# Side chain by side chain: a nanobody against an aspartyl protease

The target, an aspartyl protease from Oscillatoriophycideae: MIQGEFNNRGELFFEVGLISADGEIVPVMAMLDTGFTGWLAIDNQDADSLGWRNYNYTRDMQTARGEAQFNLYEGKVVIEEEEFTVEVLGGNELVNIILGVLWLRTKRLVVDFPMGVLTLG

The starting nanobody, numbered sequentially along its chain: QVQLQESGGGLVQPGGSLRLSCAASGFTISDYYMSWVRQAPGEGREWVSYINPKFGSTYYADSVKGRFTIARDNVKNTLYLLMDSLKSDDTAVYYCARSKLVLRTYPNLDWIDVWGQGTQVTVSS

This is the structural model for those sequences.
């Protein structure tokens, strides 16, 4: 179970690790977005920086600004000292690293704004 | 003996231009993220720009987009910052910096493993 933080707009942030191709664990704040039906979305430049393998395929996803095209990568995420190899969607000009709903198949999300509680685990 | 040495700073009038240089020794700059980071008087350090080692793609802070250009010369092992349309807010010490990794969406100065000594840029009439 990890503790999360609400930002000033009420968005849900958790610290997770991203593992570069060189094996470096990069701690980041990632936004949990239940409207994203995947594992991880990241900016394409950041996926390249991490050295993640690009599959050279694209996938269309519905966003608040309409349909957008994303590149597919393989990436590694650390949550609670456990490593996961997941499919990653890379987008252009993303402002957040995004965790999607697939994490909730095995991890409980608790969101309690009145009590200030945000946990994933 | 890994070193970064900046040069080309100085006093310039608003609207002027300046080119900063950063000579690297002891390593090949095309193997690393090379960055410019600045520190204004009394402020923290701000990422200004970086260049991706593999593809040469570039990043600019919103405050300098359209006015500054990062470039590298792999033959001379030298990084440049071309600064146009300078404003008083650009007054700072400018540092050349090296890292193995930069994340655009979560920049972290802790990933910088080599810093230059800095060059002063002053924009004033």
């Amino acid at each position: 179970m990890i503790q999360g933080e609400f930002n000033n707009r009420g968005e849900l942030f958790f610290e997770v690790g991203l593992i570069s191709a060189d094996g470096e664990i990069v701690p980041v704040m990632a936004m949990l977005d239940t409207g994203f039906t995947g594992w991880l979305a990241i900016d394409n430049q950041d996926a390249d920086s991490l050295g993640w393998r690009n599959y050279n395929y694209t996938r269309d996803m519905q966003t608040a600004r309409g349909e957008a095209q994303f590149n597919l990568y393989e990436g590694k995420v650390v949550i609670e000292e456990e490593e996961f190899t997941v499919e990653v969607l890379g987008g252009n000009e993303l402002v957040n690293i995004i965790l999607g709903v697939l994490w909730l198949r095995t991890k409980r999300l608790v969101v309690d704004f009145p009590m200030g509680v945000l946990t994933l685990g | 003996q890994v070193q970064l040495q900046e040069s080309g700073g100085g006093l310039v009038q608003p609207g002027g231009s300046l080119r900063l240089s950063c000579a690297a020794s002891g390593f090949t700059i095309s193997d690393y993220y090379m960055s410019w980071v600045r520190q204004a008087p009394g402020e923290g350090r701000e990422w200004v720009s970086y260049i991706n080692p593999k593809f040469g793609s570039t990043y600019y802070a919103d405050s300098v987009k359209g006015r500054f250009t990062i470039a590298r010369d792999n033959v001379k092992n030298t990084l440049y910052l071309l600064m146009d349309s300078l404003k008083s807010d650009d007054t700072a010490v400018y540092y050349c910096a090296r890292s193995k990794l930069v994340l655009r969406t979560y920049p972290n100065l802790d990933w910088i493993d080599v810093w230059g000594q800095g060059t002063q840029v002053t924009v004033s009439s």

All structures and binding outcomes here were computed, and none was measured in an experiment.

## 1. Leu103 to Lys

The first design replaced Leu103, in the nanobody's CDR3 loop, with lysine. The leucine rested against Asp46 and Leu50 in a helical part of the target.

Taken on its own, the replacement appeared to disfavor predicted binding strongly, and the starting sequence remained the running best. The variant could not be placed reliably on the target. Lysine might seem a natural partner for the target's Asp46, but it probably brought a charge to a spot that needed nonpolar packing against Leu50.

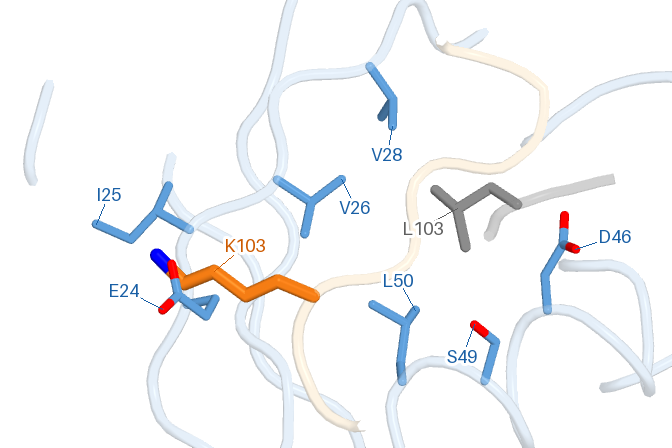
Leu103 to Lys, with the variant laid onto the earlier pose, the old side chain in gray, the new one in orange, and target residues including Val26, Asp46 and Leu50 in blue. Dashes in these pictures mark polar contacts in a single prediction; the description keeps to bonds found in a majority of the models.

## 2. Tyr106 to Ile

Further along CDR3, Tyr106 was replaced with isoleucine. The tyrosine lay against Val28 and Met29 on a target strand.

Predicted affinity turned out lower than for the running best, so the tyrosine stayed. No dependable model of the complex emerged. Isoleucine is hydrophobic too, but its short, branched shape may have been unable to cover the strand as a broad ring did.

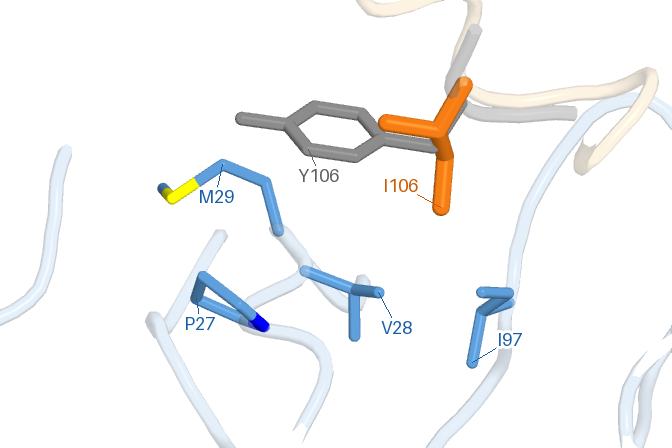
Tyr106 to Ile beside the target's Pro27, Val28, Met29 and Ile97.

## 3. Phe55 to Ser

This design replaced Phe55 in CDR2 with serine. The phenylalanine only grazed the target's Asp48.

For this variant, modelled binding improved, and it became the running best. Ser55 made no consistent contact with the target in this model, while over in CDR3, Arg104 gained packing against the target's Asp43. The contacts did not fully explain the gain, but a small polar residue plausibly suited the neighborhood of a carboxylate better than a bulky, oily ring.

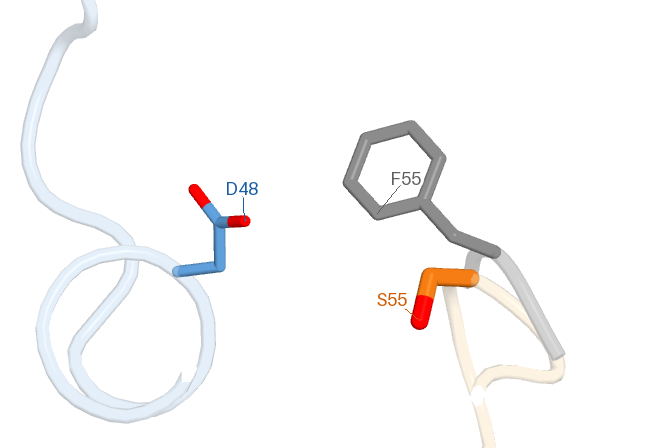
Phe55 to Ser near the target's Asp48.

## 4. Arg104 to Glu

Arg104 in CDR3 was replaced with glutamate. The arginine formed a salt bridge with the target's Asp43, leaned on Asp43 and Glu93, and hydrogen-bonded to the backbone of Leu94. Its own backbone bonded to the target's Asp46.

The sequence containing Glu104 was predicted to bind far more loosely than the running best and was dropped. It had no convincing bound arrangement. Charge was the likely cause: the replacement turned a positive side chain negative amid the target's acidic Asp43, Asp46 and Glu93.

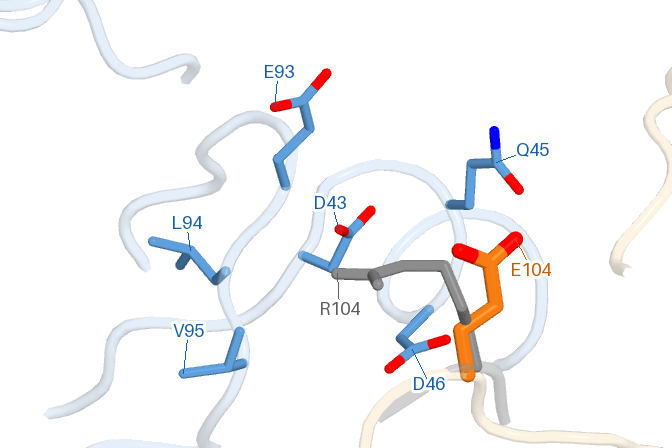
Arg104 to Glu among target residues including Asp43, Asp46, Glu93 and Leu94.

## 5. Tyr33 to Phe

In CDR1, Tyr33 was replaced with phenylalanine, the same ring without its hydroxyl. The tyrosine hydrogen-bonded to the target's Ser49.

The thing to know about this replacement is that it greatly strengthened the predicted interaction. The design, carrying both Phe33 and Ser55, became the running best. Phe33 packed against the target's Ser49, and the nanobody's Ser57 gained a hydrogen bond to the target's Asp48. A hydroxyl must give up water to enter an interface, and this one may not have repaid the cost. Removing it may also have let CDR2 settle more comfortably.

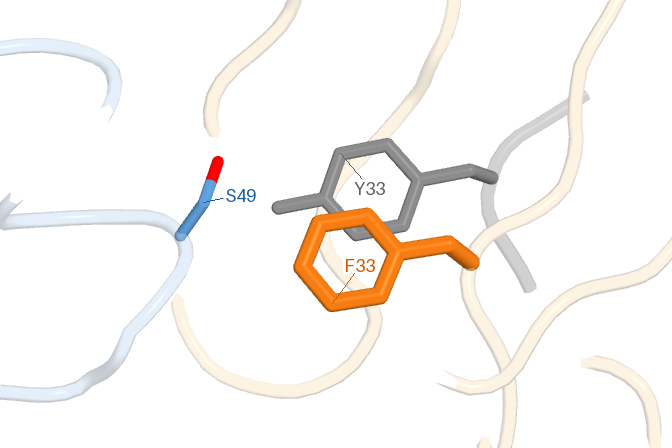
Tyr33 to Phe next to the target's Ser49.

## 6. Ser57 to Thr

Next, Ser57 in CDR2 was replaced with threonine. The serine was hydrogen-bonded to the target's Asp48.

Edited this way, the nanobody was expected to bind about as strongly, and the running best kept its serine. Thr57 also bonded to the target's Asp48. Both side chains offer a hydroxyl, and threonine's extra methyl group apparently made little difference.

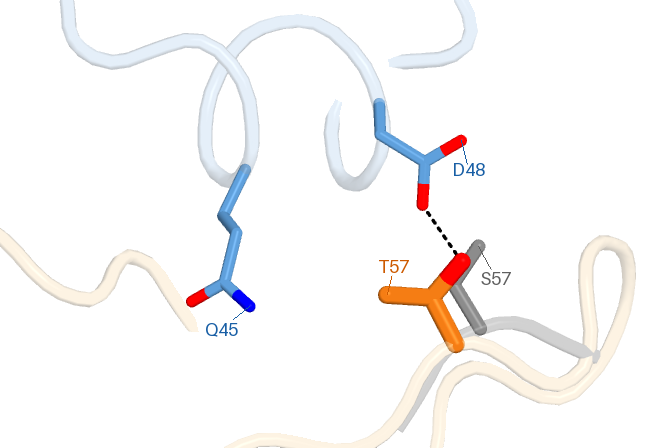
Ser57 to Thr with the target's Gln45 and Asp48.

## 7. Tyr50 to Arg

This design replaced Tyr50 in CDR2 with arginine. The tyrosine made only glancing contact with the target's Gln45, Asp46 and Ser49.

By itself, the replacement appeared to set modelled binding back sharply, and the running best stood. Arg50 brushed the same target residues, but the backbone of the nanobody's Thr58 lost its hydrogen bond to the target's Gln45. The arginine found no salt bridge, and a flexible, charged chain was perhaps a poor substitute for a ring that supported the surrounding interface.

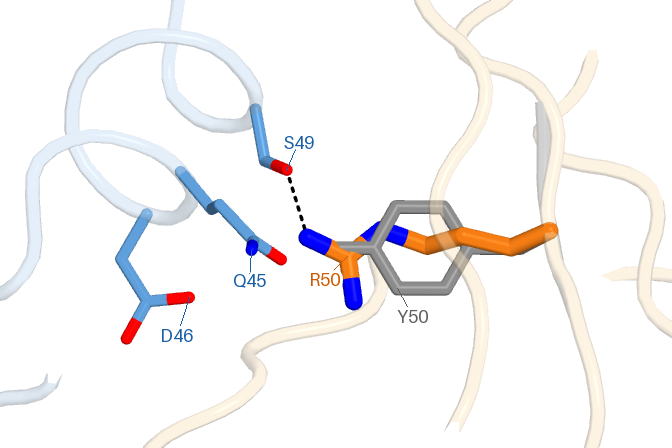
Tyr50 to Arg alongside the target's Gln45, Asp46 and Ser49.

## 8. Tyr50 to Leu

The same Tyr50, lightly touching the target's Gln45, Asp46 and Ser49, was then replaced with uncharged leucine.

Computed affinity came out much lower than for the running best, so Tyr50 was retained. Leu50 had no lasting contact with the target. Elsewhere in CDR2, Lys54 lost a salt bridge to the target's Asp22, and Ser57 lost its bond to the target's Asp48. Hydrophobicity alone seemed insufficient, which suggested that the ring's size and flat shape helped hold CDR2 in position.

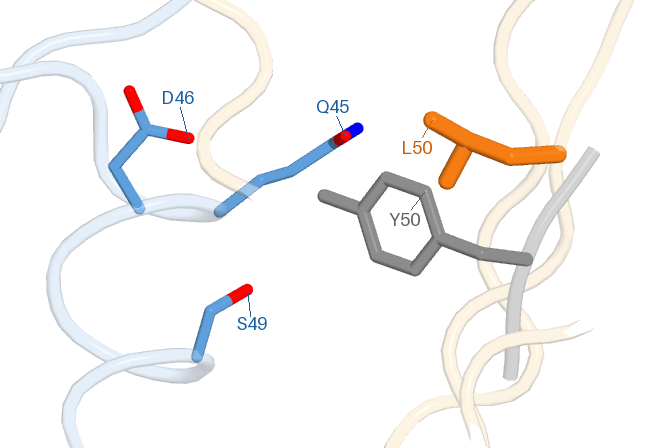
Tyr50 to Leu shown with the target's Gln45, Asp46 and Ser49.

## 9. Tyr59 to Trp

Tyr59, also in CDR2, was replaced with tryptophan. The tyrosine just reached the target's Gln45.

For the Trp59 variant, predicted binding persisted essentially unchanged, and the running best stayed as it was. The larger ring did pack against the target's Gln45, but covering more of a polar, flexible side chain was probably worth little.

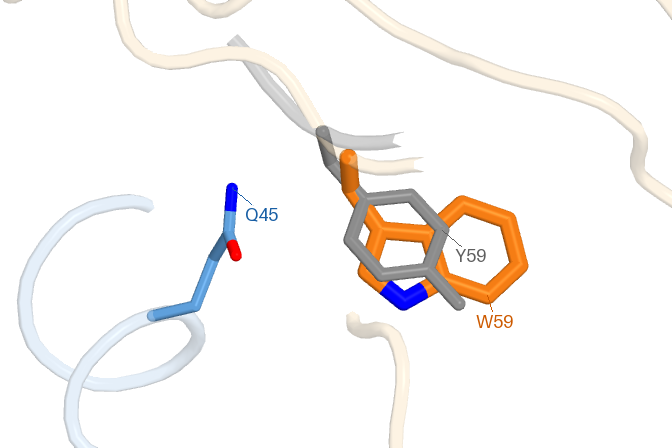
Tyr59 to Trp beside the target's Gln45.

## 10. Ser55 to Tyr

This design replaced Ser55 in CDR2 with tyrosine. In the running best, the serine by now formed a hydrogen bond with the target's Asp48.

The sequence containing Tyr55 bound more loosely in the prediction and was set aside. The tyrosine lay against the target's Asp48 without bonding to it. The nanobody's Asn52 and Ser57 also lost hydrogen bonds to that aspartate, and Lys54 lost its salt bridge to the target's Asp22. As with phenylalanine here, a large ring seemed to get in the way of CDR2's polar contacts.

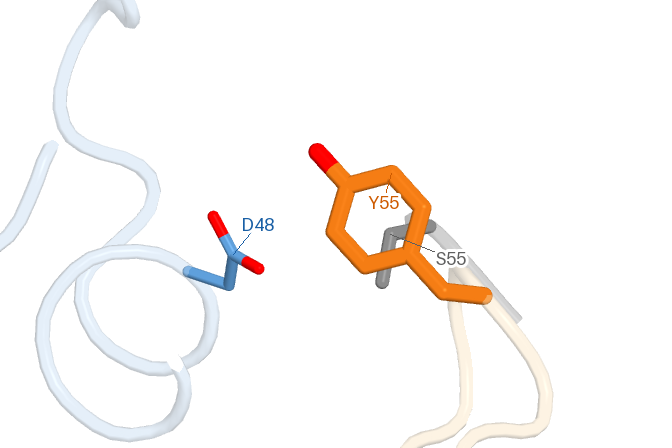
Ser55 to Tyr next to the target's Asp48.

## 11. Trp111 to Gly

Back in CDR3, Trp111 was replaced with glycine. The tryptophan sat against Val26 on a target strand.

This replacement severely weakened the modelled interaction, and the running best was kept. Gly111 made no stable contact, and the nanobody shifted on the target. Its Phe33, Tyr50 and Asn52 picked up contacts with the target's Gln45, while Asn52 and Ser55 lost bonds to the target's Asp48 and Lys54 parted from the target's Asp22. The tryptophan probably both covered a hydrophobic spot and braced CDR3, neither of which flexible glycine could do.

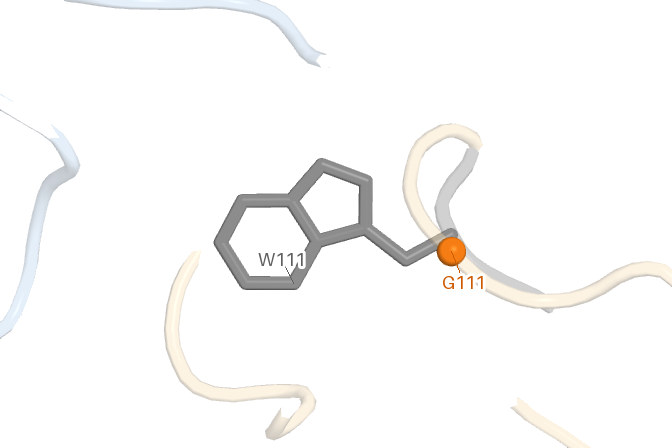
Trp111 to Gly, with the old nanobody laid onto the new pose and no target residue near enough to be drawn.

## 12. Leu103 to His

Leu103, the CDR3 residue nestled against the target's Asp46 and Leu50, was this time replaced with histidine.

With this replacement, the nanobody was expected to bind far less strongly than the running best, so leucine stayed. The variant's position on the target was too uncertain to read contacts from. Together with the lysine result, this suggested that the site disfavored polar side chains, whether long and flexible or ring-shaped.

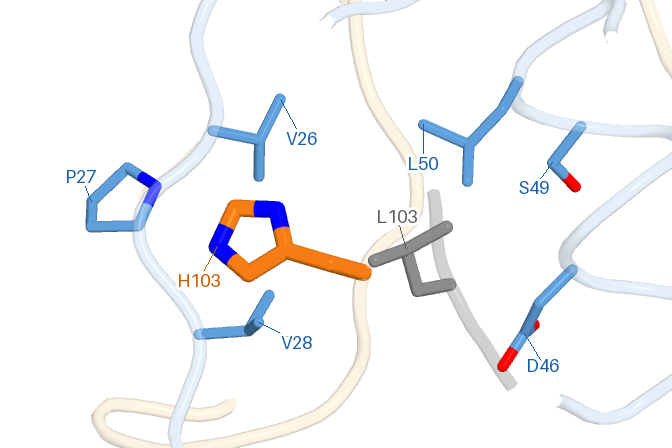
Leu103 to His, with the variant laid onto the earlier pose among target residues including Val26, Val28, Asp46 and Leu50.

## 13. Asn52 to Ile

Asn52 in CDR2 was replaced with isoleucine. The asparagine hydrogen-bonded to both the backbone and the side chain of the target's Asp48.

Taken alone, the replacement appeared to work heavily against predicted binding and was not carried forward. Ile52 packed against the target's Asp48 and Ser49, but Lys54 lost its salt bridge to the target's Asp22, and Arg104 its packing on the target's Asp43. Isoleucine's side chain cannot donate hydrogen bonds, so it likely covered the target's polar groups without giving them a partner.

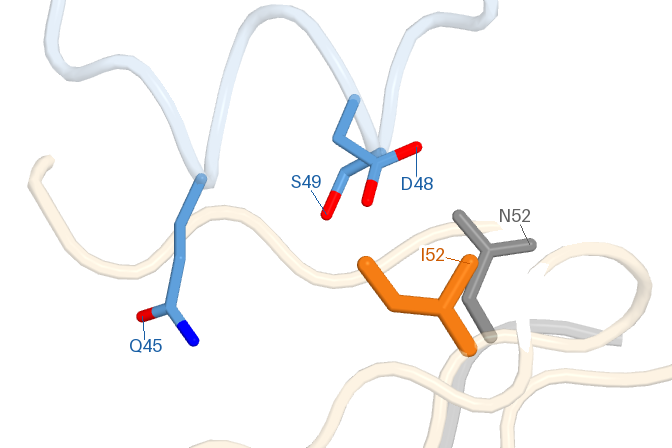
Asn52 to Ile with the target's Gln45, Asp48 and Ser49.

## 14. Phe33 to Trp

This design replaced Phe33 in CDR1 with tryptophan. The phenylalanine rested on the target's Ser49.

Predicted affinity turned out far lower, and the running best kept Phe33. Trp33 still lay on the target's Ser49, but the nanobody's Ser55 and Ser57 lost their bonds to the target's Asp48, and Thr58 lost its backbone bond to the target's Gln45. Since tyrosine had also fared worse than phenylalanine, extra bulk or polarity here may have kept CDR2 from seating well.

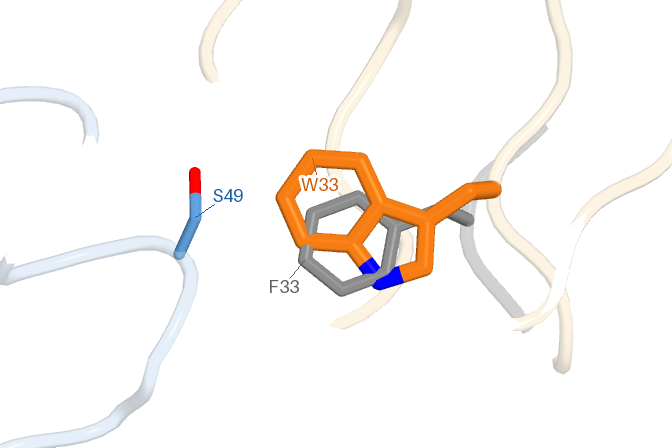
Phe33 to Trp beside the target's Ser49.

## 15. Tyr50 to Phe

Tyr50 in CDR2, which skimmed the target's Gln45, Asp46 and Ser49, was replaced with phenylalanine.

For this variant, computed binding held roughly level, and the running best did not change. Phe50 grazed the target's Gln45 and Ser49. The nanobody's Arg104 gained packing on the target's Gln45 and a salt bridge with its Glu93, while Leu101 stopped packing on the target's Ser49. Set beside arginine and leucine, this result pointed to the aromatic ring as the important feature, with the hydroxyl dispensable.

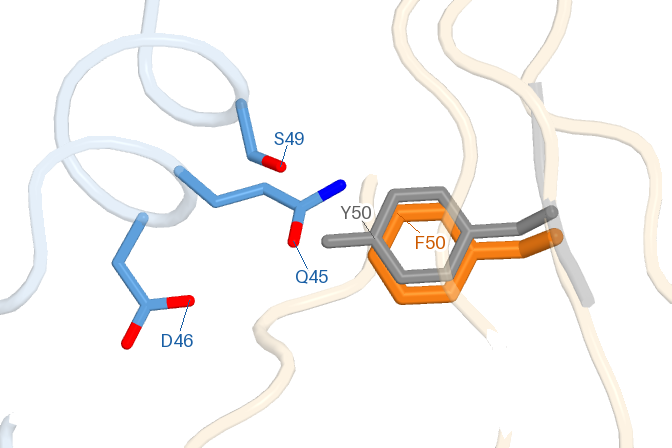
Tyr50 to Phe near the target's Gln45, Asp46 and Ser49.

## 16. Leu101 to Ile

Leu101 in CDR3 was replaced with its isomer, isoleucine. The leucine touched Val26 on a target strand and Ser49 and Leu50 on a target helix.

The sequence containing Ile101 was predicted to bind more tightly and became the running best. Ile101 touched the same target residues, so the contacts alone did not explain the gain. Branching closer to the backbone may have given a snugger fit or stiffened the loop.

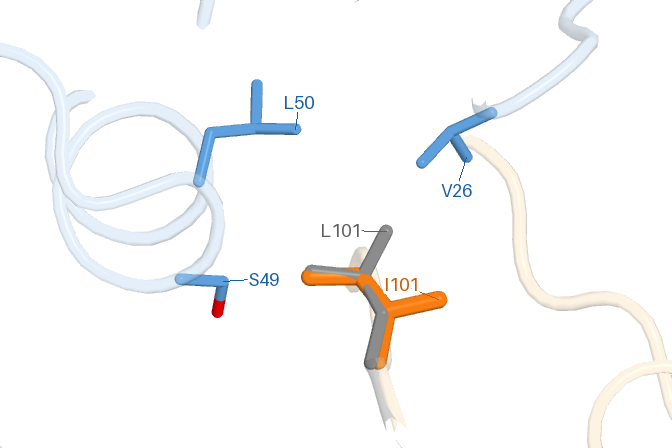
Leu101 to Ile with the target's Val26, Ser49 and Leu50.

## The resulting nanobody

The best design overall combined Phe55 to Ser, Tyr33 to Phe and Leu101 to Ile. It was predicted to bind far better than the starting nanobody, and its interface was modelled with confidence.

Its sequence: QVQLQESGGGLVQPGGSLRLSCAASGFTISDYFMSWVRQAPGEGREWVSYINPKSGSTYYADSVKGRFTIARDNVKNTLYLLMDSLKSDDTAVYYCARSKIVLRTYPNLDWIDVWGQGTQVTVSS

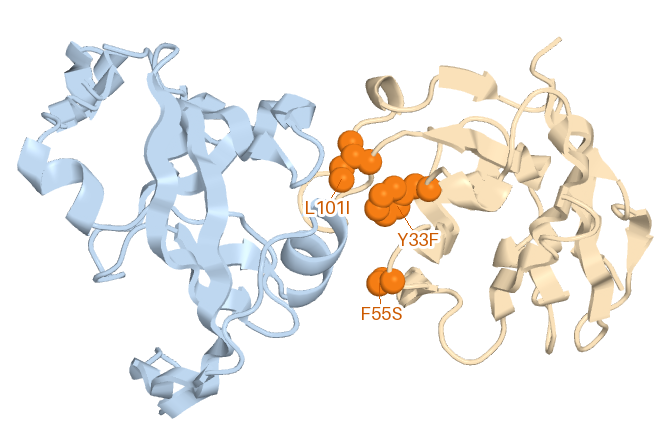
The whole final complex, with the target in pale blue, the nanobody in pale orange and the side chains that differ from the start as orange spheres.

## What this target wants from a binder

In CDR3, the predictions favored nonpolar side chains over the target's Val26, Val28, Met29 and Leu50: isoleucine at 101, leucine at 103, and large aromatic rings at 106 and 111. They also favored a positive Arg104 facing the target's Asp43. Backbone hydrogen bonds from Val102, Arg104 and Thr105 tied the loop to the target's Ser49 and Asp46.

In CDR2, they favored small hydrogen-bond donors around the target's Asp48: asparagine at 52, serine at 55, and serine or threonine at 57. Position 50 did best with tyrosine or phenylalanine despite its faint contacts, and position 59 accepted tyrosine or tryptophan. In CDR1, phenylalanine at 33 was preferred over both larger rings.

The predictions argued against polar residues at 103, a negative charge at 104, bulky rings at 55, a hydrophobic replacement at 52, and removing the rings at 50, 106 or 111. Several disfavored replacements kept their own contacts while their neighbors lost hydrogen bonds, so each side chain is best judged by its effect on the whole modelled interface.